# Mutating an antibody Fv against a Streptomyces 4a-hydroxytetrahydrobiopterin dehydratase

An arginine set among the acidic side chains of a helix marked the binding site on the target, 4a-hydroxytetrahydrobiopterin dehydratase from an unclassified Streptomyces. All structures and effects on binding were computed rather than measured, each outcome reflecting how a predictive model rated the interface.

Target sequence: MPSEPLSQKEIEDRLRELPGWSFEDDRIHRTYRLGSHRAAGAFVAHVCVVQDELNHHSDLTLGYDTVRLAVNSHDAGGRVTEKDFALAERVQALAPAHGAH

Starting Fv: VH: DVQLQESGPSLVKPSQTLSLTCSVTGDLVKDYSWSWIRKFPGNRLEYMGYVHSDGNVYYNPSLKSRISITRDTSKNQYYLDLNSVTTEDTATYYCANWWLRYWGQGTLVTVSA VL: DIVLTQSPATLSVTPGNSVSLSCRASQSVGGSYHWYQQKSHESPRLLIKYVTIRSSGIPSRFRGRGRGTRFRLSINSVETEDFGMYFCQQYENNQYTFGGGTKLEIK

Co-folded model of the target and the binder:
Amino acid sequence: MPSEPLSQKEIEDRLRELPGWSFEDDRIHRTYRLGSHRAAGAFVAHVCVVQDELNHHSDLTLGYDTVRLAVNSHDAGGRVTEKDFALAERVQALAPAHGAH
Amino acid sequence: DVQLQESGPSLVKPSQTLSLTCSVTGDLVKDYSWSWIRKFPGNRLEYMGYVHSDGNVYYNPSLKSRISITRDTSKNQYYLDLNSVTTEDTATYYCANWWLRYWGQGTLVTVSA
Amino acid sequence: DIVLTQSPATLSVTPGNSVSLSCRASQSVGGSYHWYQQKSHESPRLLIKYVTIRSSGIPSRFRGRGRGTRFRLSINSVETEDFGMYFCQQYENNQYTFGGGTKLEIK
């Protein structure tokens, strides 16, 4: 059964507890900056593990020293759901250990 | 800063309708989904249902024939009606926001003849 | 329907000692798995969100872990303010479910 889409107000409310994350184009997204390309690669690898654990995946972009995530739920008509926030919360919690900002 | 407060009768007779009000301050009822939860005397929690920001509802299947959740956005309130109560509906009733971060203080409703 | 089974029902501990509370799901659940604390005469308080993440203001002695069907809450060096009820809770496919609770009490 697909997840229930969140209203824009509900998304904004949840984002108050996720500094650096934004809502745009029916997706929540953030860019993290790392101290090196190697650190960015290690962070991506850890994010992939979390995404597989949740069975929920973002558009994940590795730059030189950045990692960008953008996500919504296509089984909910391409809208943002609780699943997107579960991913964002998990990524946000692991970021300090990688030095991700 | 959202705050929720339950109000309503503390005693209801069997077969009657239990009716509660949740008054919300800090956020607009129309903008979010809002929940009802109850705790039985044995400390078991039961999620009862929610009203969506668009006015649609979800009800726990175990309650579906007896429960109604409505709202009045002009009063910034939402409501629980539980029909045909029995003594097994004696519980502390909580209102809470849509992701269960913020809870009211709870109100004990006793169903007794 | 998903059933959450918490064990033990009651856990007696001397302050300063550490404990671990268990919650088992009847089937695998996603990441929307949370722990609530309820002290006497208070409303439930969100303690751990998304399996491992402490809610704002929650001390570091509280730690969550788990995957699939098995989840734990650890409390290192229990303090007197920690006594009360602990509930696990999951949300999957618009279905909210609570565990039966574990009472943490002074030994």

Numbering runs sequentially along each chain. Binder residues are labelled heavy or light, and the rest belong to the target. Each variant was built on the template, the best design up to that point, and compared with it.

## Heavy Y32W

Heavy Tyr32, in CDR-H1, lay against target Lys9, Glu10 and Asp13. The predicted effect of tryptophan was strongly negative. No reliable binding pose emerged, so poor accommodation of the larger ring was only a possible cause.

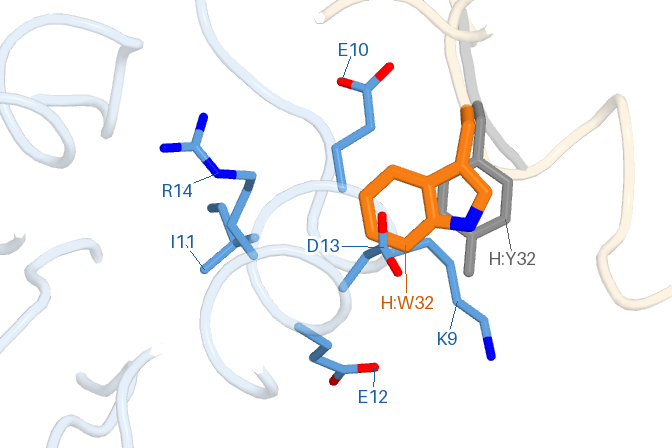
Heavy Y32W is laid onto the template's pose, with the old side chain gray, the new one orange, and target residues including Lys9, Glu10 and Asp13 blue. Here and below, any dashes link polar atoms that lie close in one sampled model; the text counts only contacts that most of the models share.

## Light Y50T + Y91F

Light Tyr50, in CDR-L2, hydrogen-bonded to target Arg14 and Glu82 and touched Ala86 and Glu89, while light Tyr91, in CDR-L3, rested on Glu82. The variant was about level by the score, and the template was kept. The threonine bonded to Glu89 and touched Ala86 and Arg90, and the phenylalanine stayed on Glu82. New heavy-chain hydrogen bonds to Asp13 and the Pro5 backbone may have helped offset those lost to Arg14 and Glu82.

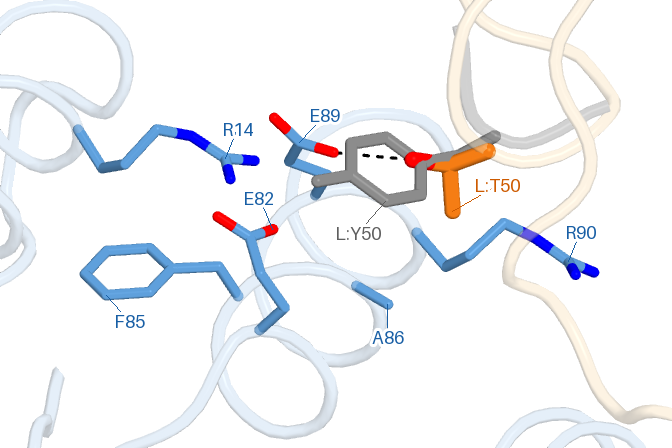
Light Y50T is shown with target Arg14, Glu82, Ala86, Glu89 and Arg90.

## Light Y50K

Lysine replaced light Tyr50, the ring bridging target Arg14 and Glu82. This variant was far inferior by the score and could not be placed with confidence. Despite the nearby glutamates, a flexible cation may have been ill suited to a site bordered by Arg14 and Arg90.

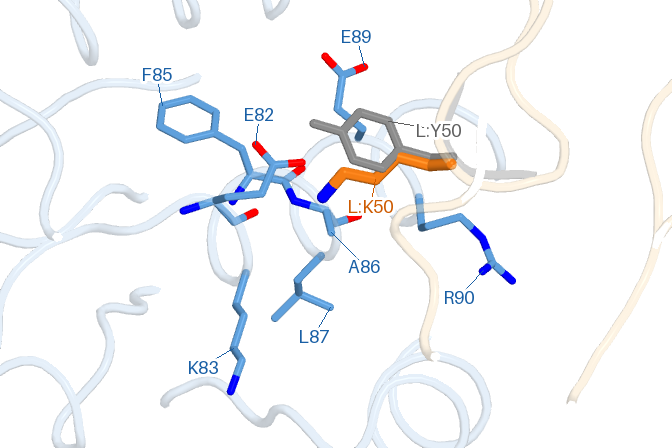
Light Y50K is laid onto the template's pose near target Glu82, Ala86, Glu89 and Arg90.

## Light G31D

Light Gly31, in CDR-L1, only grazed target Leu54. Aspartate there had a large negative predicted effect. The pose was too uncertain to interpret, although a carboxylate near Glu53 and the nonpolar Leu54 was a plausible liability.

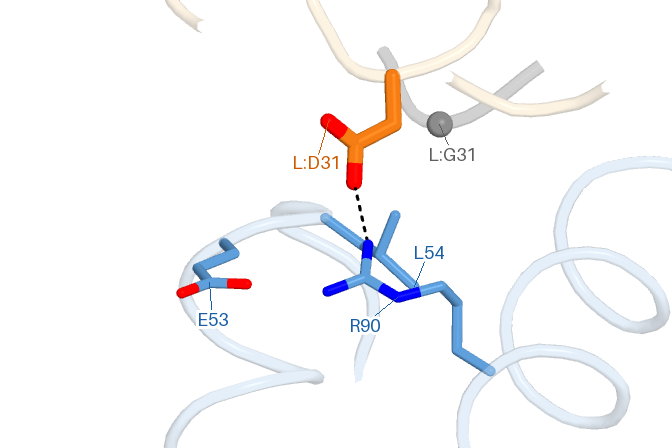
Light G31D is shown with target Glu53, Leu54 and Arg90.

## Heavy W99F + light N93D

Heavy Trp99, in CDR-H3, covered target Arg14 and Glu17, and light Asn93, in CDR-L3, touched Met1. The predicted effect was positive, and both mutations entered the template. The phenylalanine kept only the Arg14 contact, and the aspartate scarcely reached Met1. Heavy Tyr32 gained a hydrogen bond to Asp13, heavy His52 switched its bond from Glu4 to the Pro5 backbone, and heavy Ser33 lost its side-chain bond to Glu10. The heavy loops may have settled more favorably, but neither mutation could be credited alone.

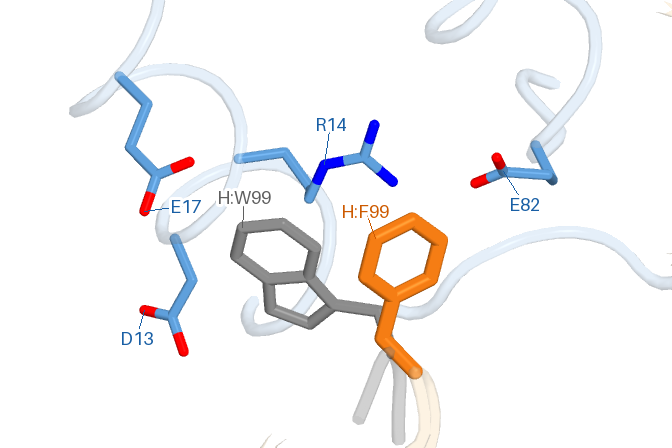
Heavy W99F is shown with target Asp13, Arg14, Glu17 and Glu82.

## Heavy D54S + light Y50F

Heavy Asp54, in CDR-H2, sat near the like charge of target Glu4, and light Tyr50 bonded to Arg14 and Glu82. By the score, the pair was inferior. The serine made no stable contact, the phenylalanine touched Glu82 and Ala86 without hydrogen bonds, and light Lys49 lost its salt bridge to Glu17. These polar losses probably outweighed any relief of repulsion.

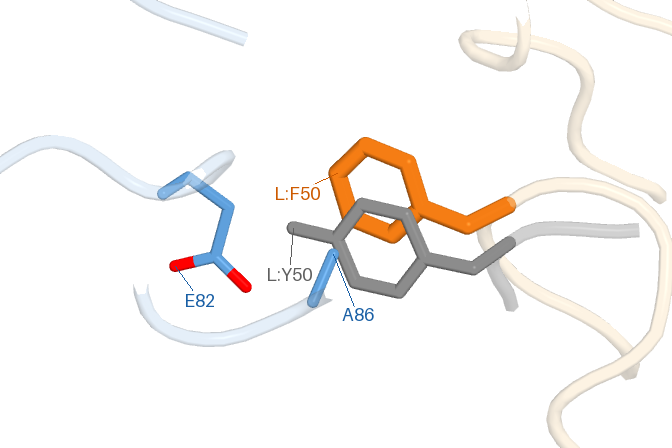
Light Y50F is shown with target Glu82 and Ala86, the template laid onto the variant's pose.

## Heavy D31Q

Heavy Asp31, in CDR-H1, leaned on target Lys9 and made a backbone hydrogen bond to Ser7. Glutamine had a negative predicted effect. Both contacts survived and heavy Tyr50 gained a bond to Glu4, so the contacts did not explain the result. Weaker electrostatic attraction to Lys9 was one possibility.

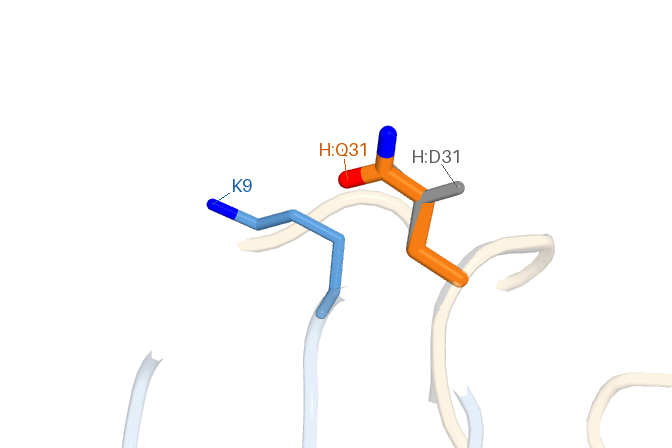
Heavy D31Q is shown beside target Lys9.

## Heavy R101G + light Y50K

Heavy Arg101, in CDR-H3, formed a salt bridge with target Glu17, while light Tyr50 engaged Arg14 and Glu82. The predicted effect of replacing both was strongly negative, and no dependable pose was found. Light Y50K had been very damaging alone, so the cost of removing the arginine remained unknown.

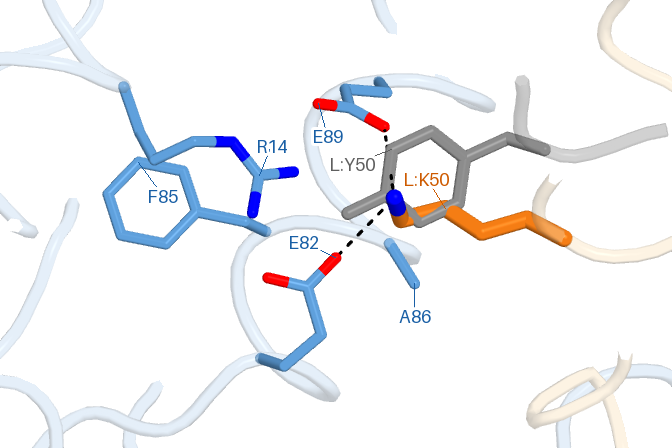
Light Y50K is shown with target Arg14, Glu82, Ala86 and Glu89.

## Heavy S33R + light G31M

Heavy Ser33, in CDR-H1, bonded through its backbone to target Glu10, and light Gly31 brushed Leu54. The variant proved inferior by the score. Yet the arginine kept the backbone bond and added a salt bridge to Glu4, and the methionine settled against Leu54. The added bulk may have carried a cost that these contacts did not reveal.

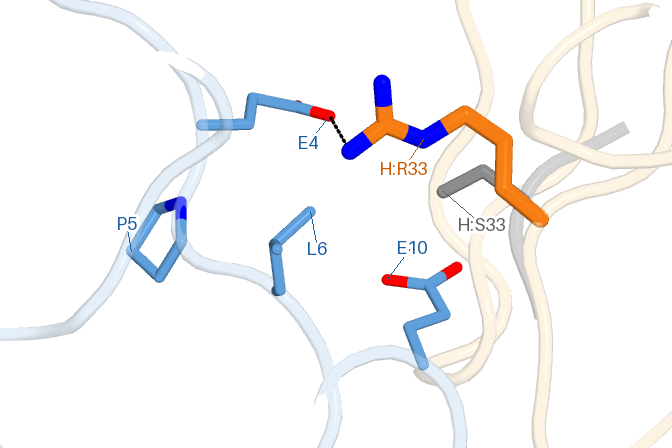
Heavy S33R is shown with target Glu4, Pro5, Leu6 and Glu10.

## Heavy Y32Q

In this template, heavy Tyr32 spanned target Lys9, Glu10 and Asp13 and hydrogen-bonded to the last. With glutamine, the predicted effect was negative. Only the Glu10 contact remained, suggesting that a flexible amide could not cover the helix as the phenol had.

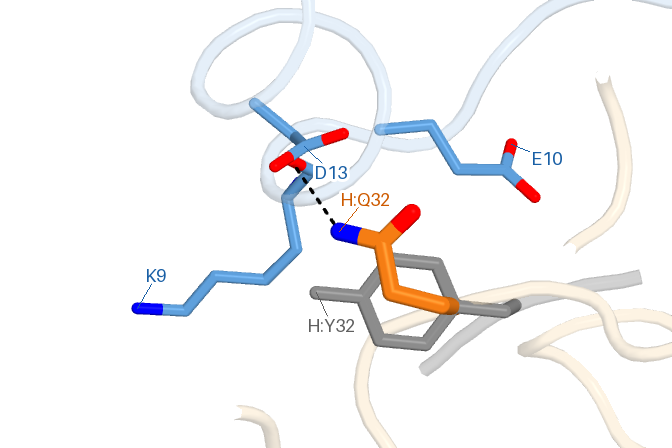
Heavy Y32Q is shown with target Lys9, Glu10 and Asp13.

## Heavy Y32N

Asparagine replaced the same tyrosine over target Lys9, Glu10 and Asp13. The result was inferior by the score. The shorter side chain hardly reached those residues, and heavy Trp98 lost contact with Arg14, consistent with a need for tyrosine's length.

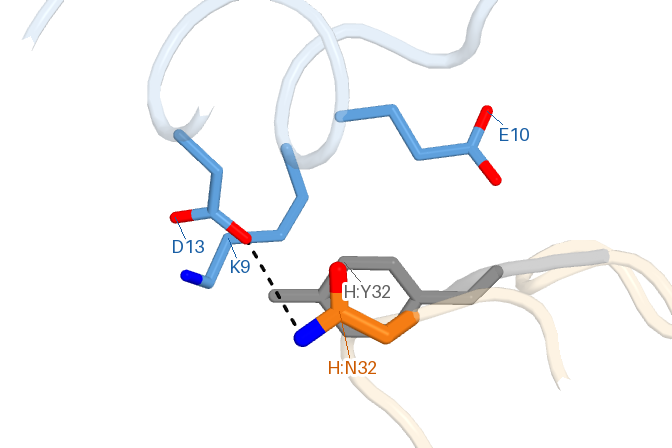
Heavy Y32N is shown with target Lys9, Glu10 and Asp13.

## Light T52L

Light Thr52, in CDR-L2, had no consistent contact with the target. The leucine variant was superior by the score and became the template. Light Leu52 and light Tyr50 both now lay against Arg90, and heavy Ser33 regained its side-chain bond to Glu10, although heavy Trp98 drew away from Glu10 and Arg14. Leucine probably supplied a nonpolar surface long enough to reach the aliphatic stem of Arg90.

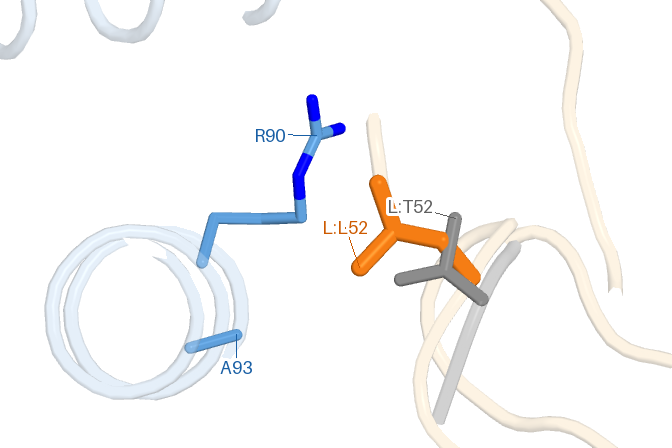
Light T52L is shown with target Arg90 and Ala93.

## Light I53V + N94I

Light Ile53, in CDR-L2, touched target Glu89, Arg90 and Ala93. Light Asn94, in CDR-L3, touched Met1 and bonded to the Pro2 backbone. Together the mutations had a positive predicted effect and were carried forward. The valine kept Glu89 and Arg90, the isoleucine only skimmed Met1, and heavy Trp98 left Leu6 and returned to Glu10 and Arg14. Looser contacts at the edges may have let the center seat better, although the individual contributions were not resolved.

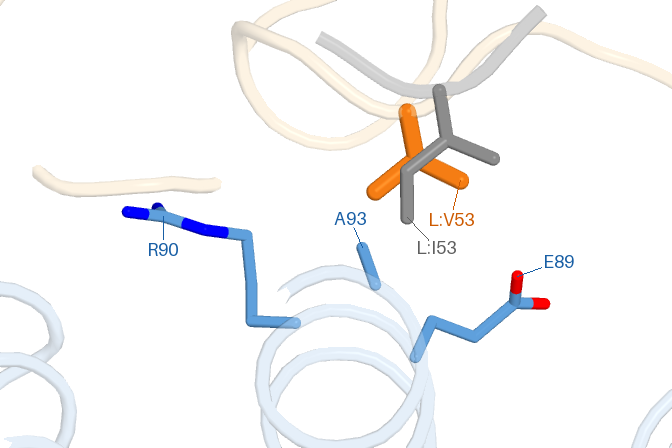
Light I53V is shown with target Glu89, Arg90 and Ala93.

## Heavy Y32F

This mutation removed the hydroxyl from heavy Tyr32, which bonded to target Asp13. The variant was far inferior by the score. The ring still covered Lys9, Glu10 and Asp13, leaving the lost hydrogen bond as the likely cause. A wholly nonpolar ring may also have suited this charged patch less than the amides did, though those were tested on an earlier template.

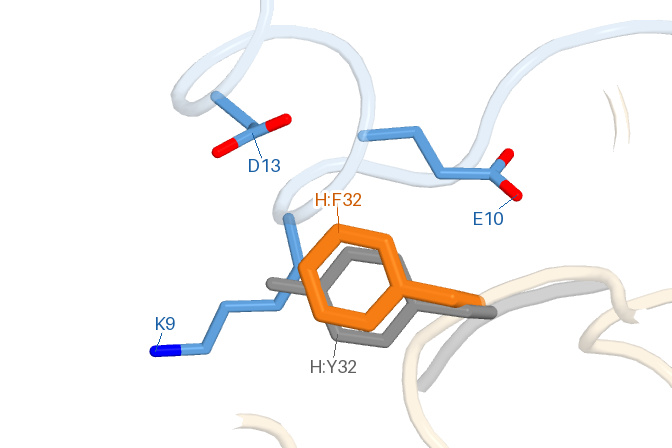
Heavy Y32F is shown with target Lys9, Glu10 and Asp13.

## Light Y50T + Y91H

Light Tyr50 bonded to target Arg14 and Glu82 and touched Ala86, Glu89 and Arg90, while light Tyr91 rested on Pro2 and Glu82. The predicted effect was negative. The threonine again bonded to Glu89 and touched Ala86, but the histidine held no lasting contact. Since Y50T + Y91F had been neutral, lost packing at light 91 was a likely cause, although the templates differed.

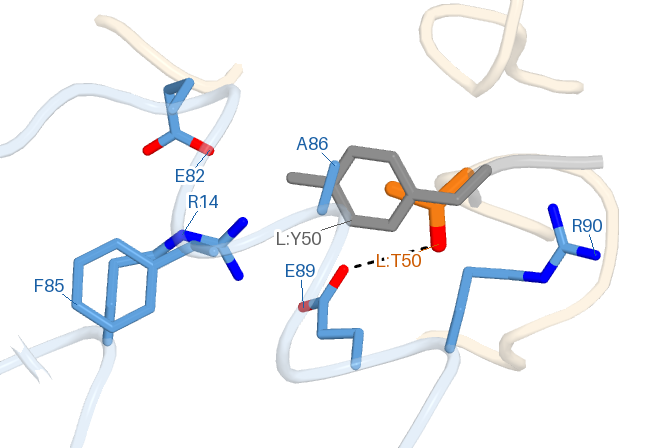
Light Y50T is shown among target Arg14, Glu82, Ala86, Glu89 and Arg90.

## The resulting design

The best design carried heavy W99F and light T52L + I53V + N93D + N94I. It was far superior to the starting Fv by the score, and its interface was predicted with moderate confidence.

Final Fv: VH: DVQLQESGPSLVKPSQTLSLTCSVTGDLVKDYSWSWIRKFPGNRLEYMGYVHSDGNVYYNPSLKSRISITRDTSKNQYYLDLNSVTTEDTATYYCANWFLRYWGQGTLVTVSA VL: DIVLTQSPATLSVTPGNSVSLSCRASQSVGGSYHWYQQKSHESPRLLIKYVLVRSSGIPSRFRGRGRGTRFRLSINSVETEDFGMYFCQQYEDIQYTFGGGTKLEIK

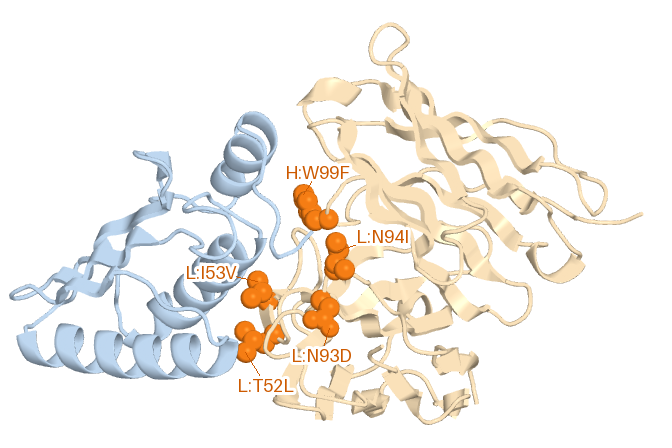
The whole final complex is shown with the target pale blue, the binder pale orange, and side chains that differ from the start as orange spheres.

## What the predictions favored

The predictions favored aromatic rings laid over the target's charged helices and secured by hydrogen bonds. The clearest preference was for tyrosine at heavy 32, with its ring across Lys9, Glu10 and Asp13 and its hydroxyl bonded to Asp13. Heavy Trp98 and Phe99 covered Arg14, while light Tyr50 bonded to Arg14 and Glu82. Threonine at light 50 was tolerated only in the variant where light 91 kept a ring against Glu82.

Around this core, the predictions favored aspartate at heavy 31 beside Lys9 and aliphatic side chains at light 52 and 53 against Arg90. Salt bridges from heavy Arg101 to Glu17, and from light Lys49 to Glu17 and Glu89, remained in the best design but were not tested in isolation. The predictions argued against tryptophan, phenylalanine or amides at heavy 32, lysine at light 50, aspartate at light 31, and enlarging heavy 33 and light 31 together, even though that added contacts.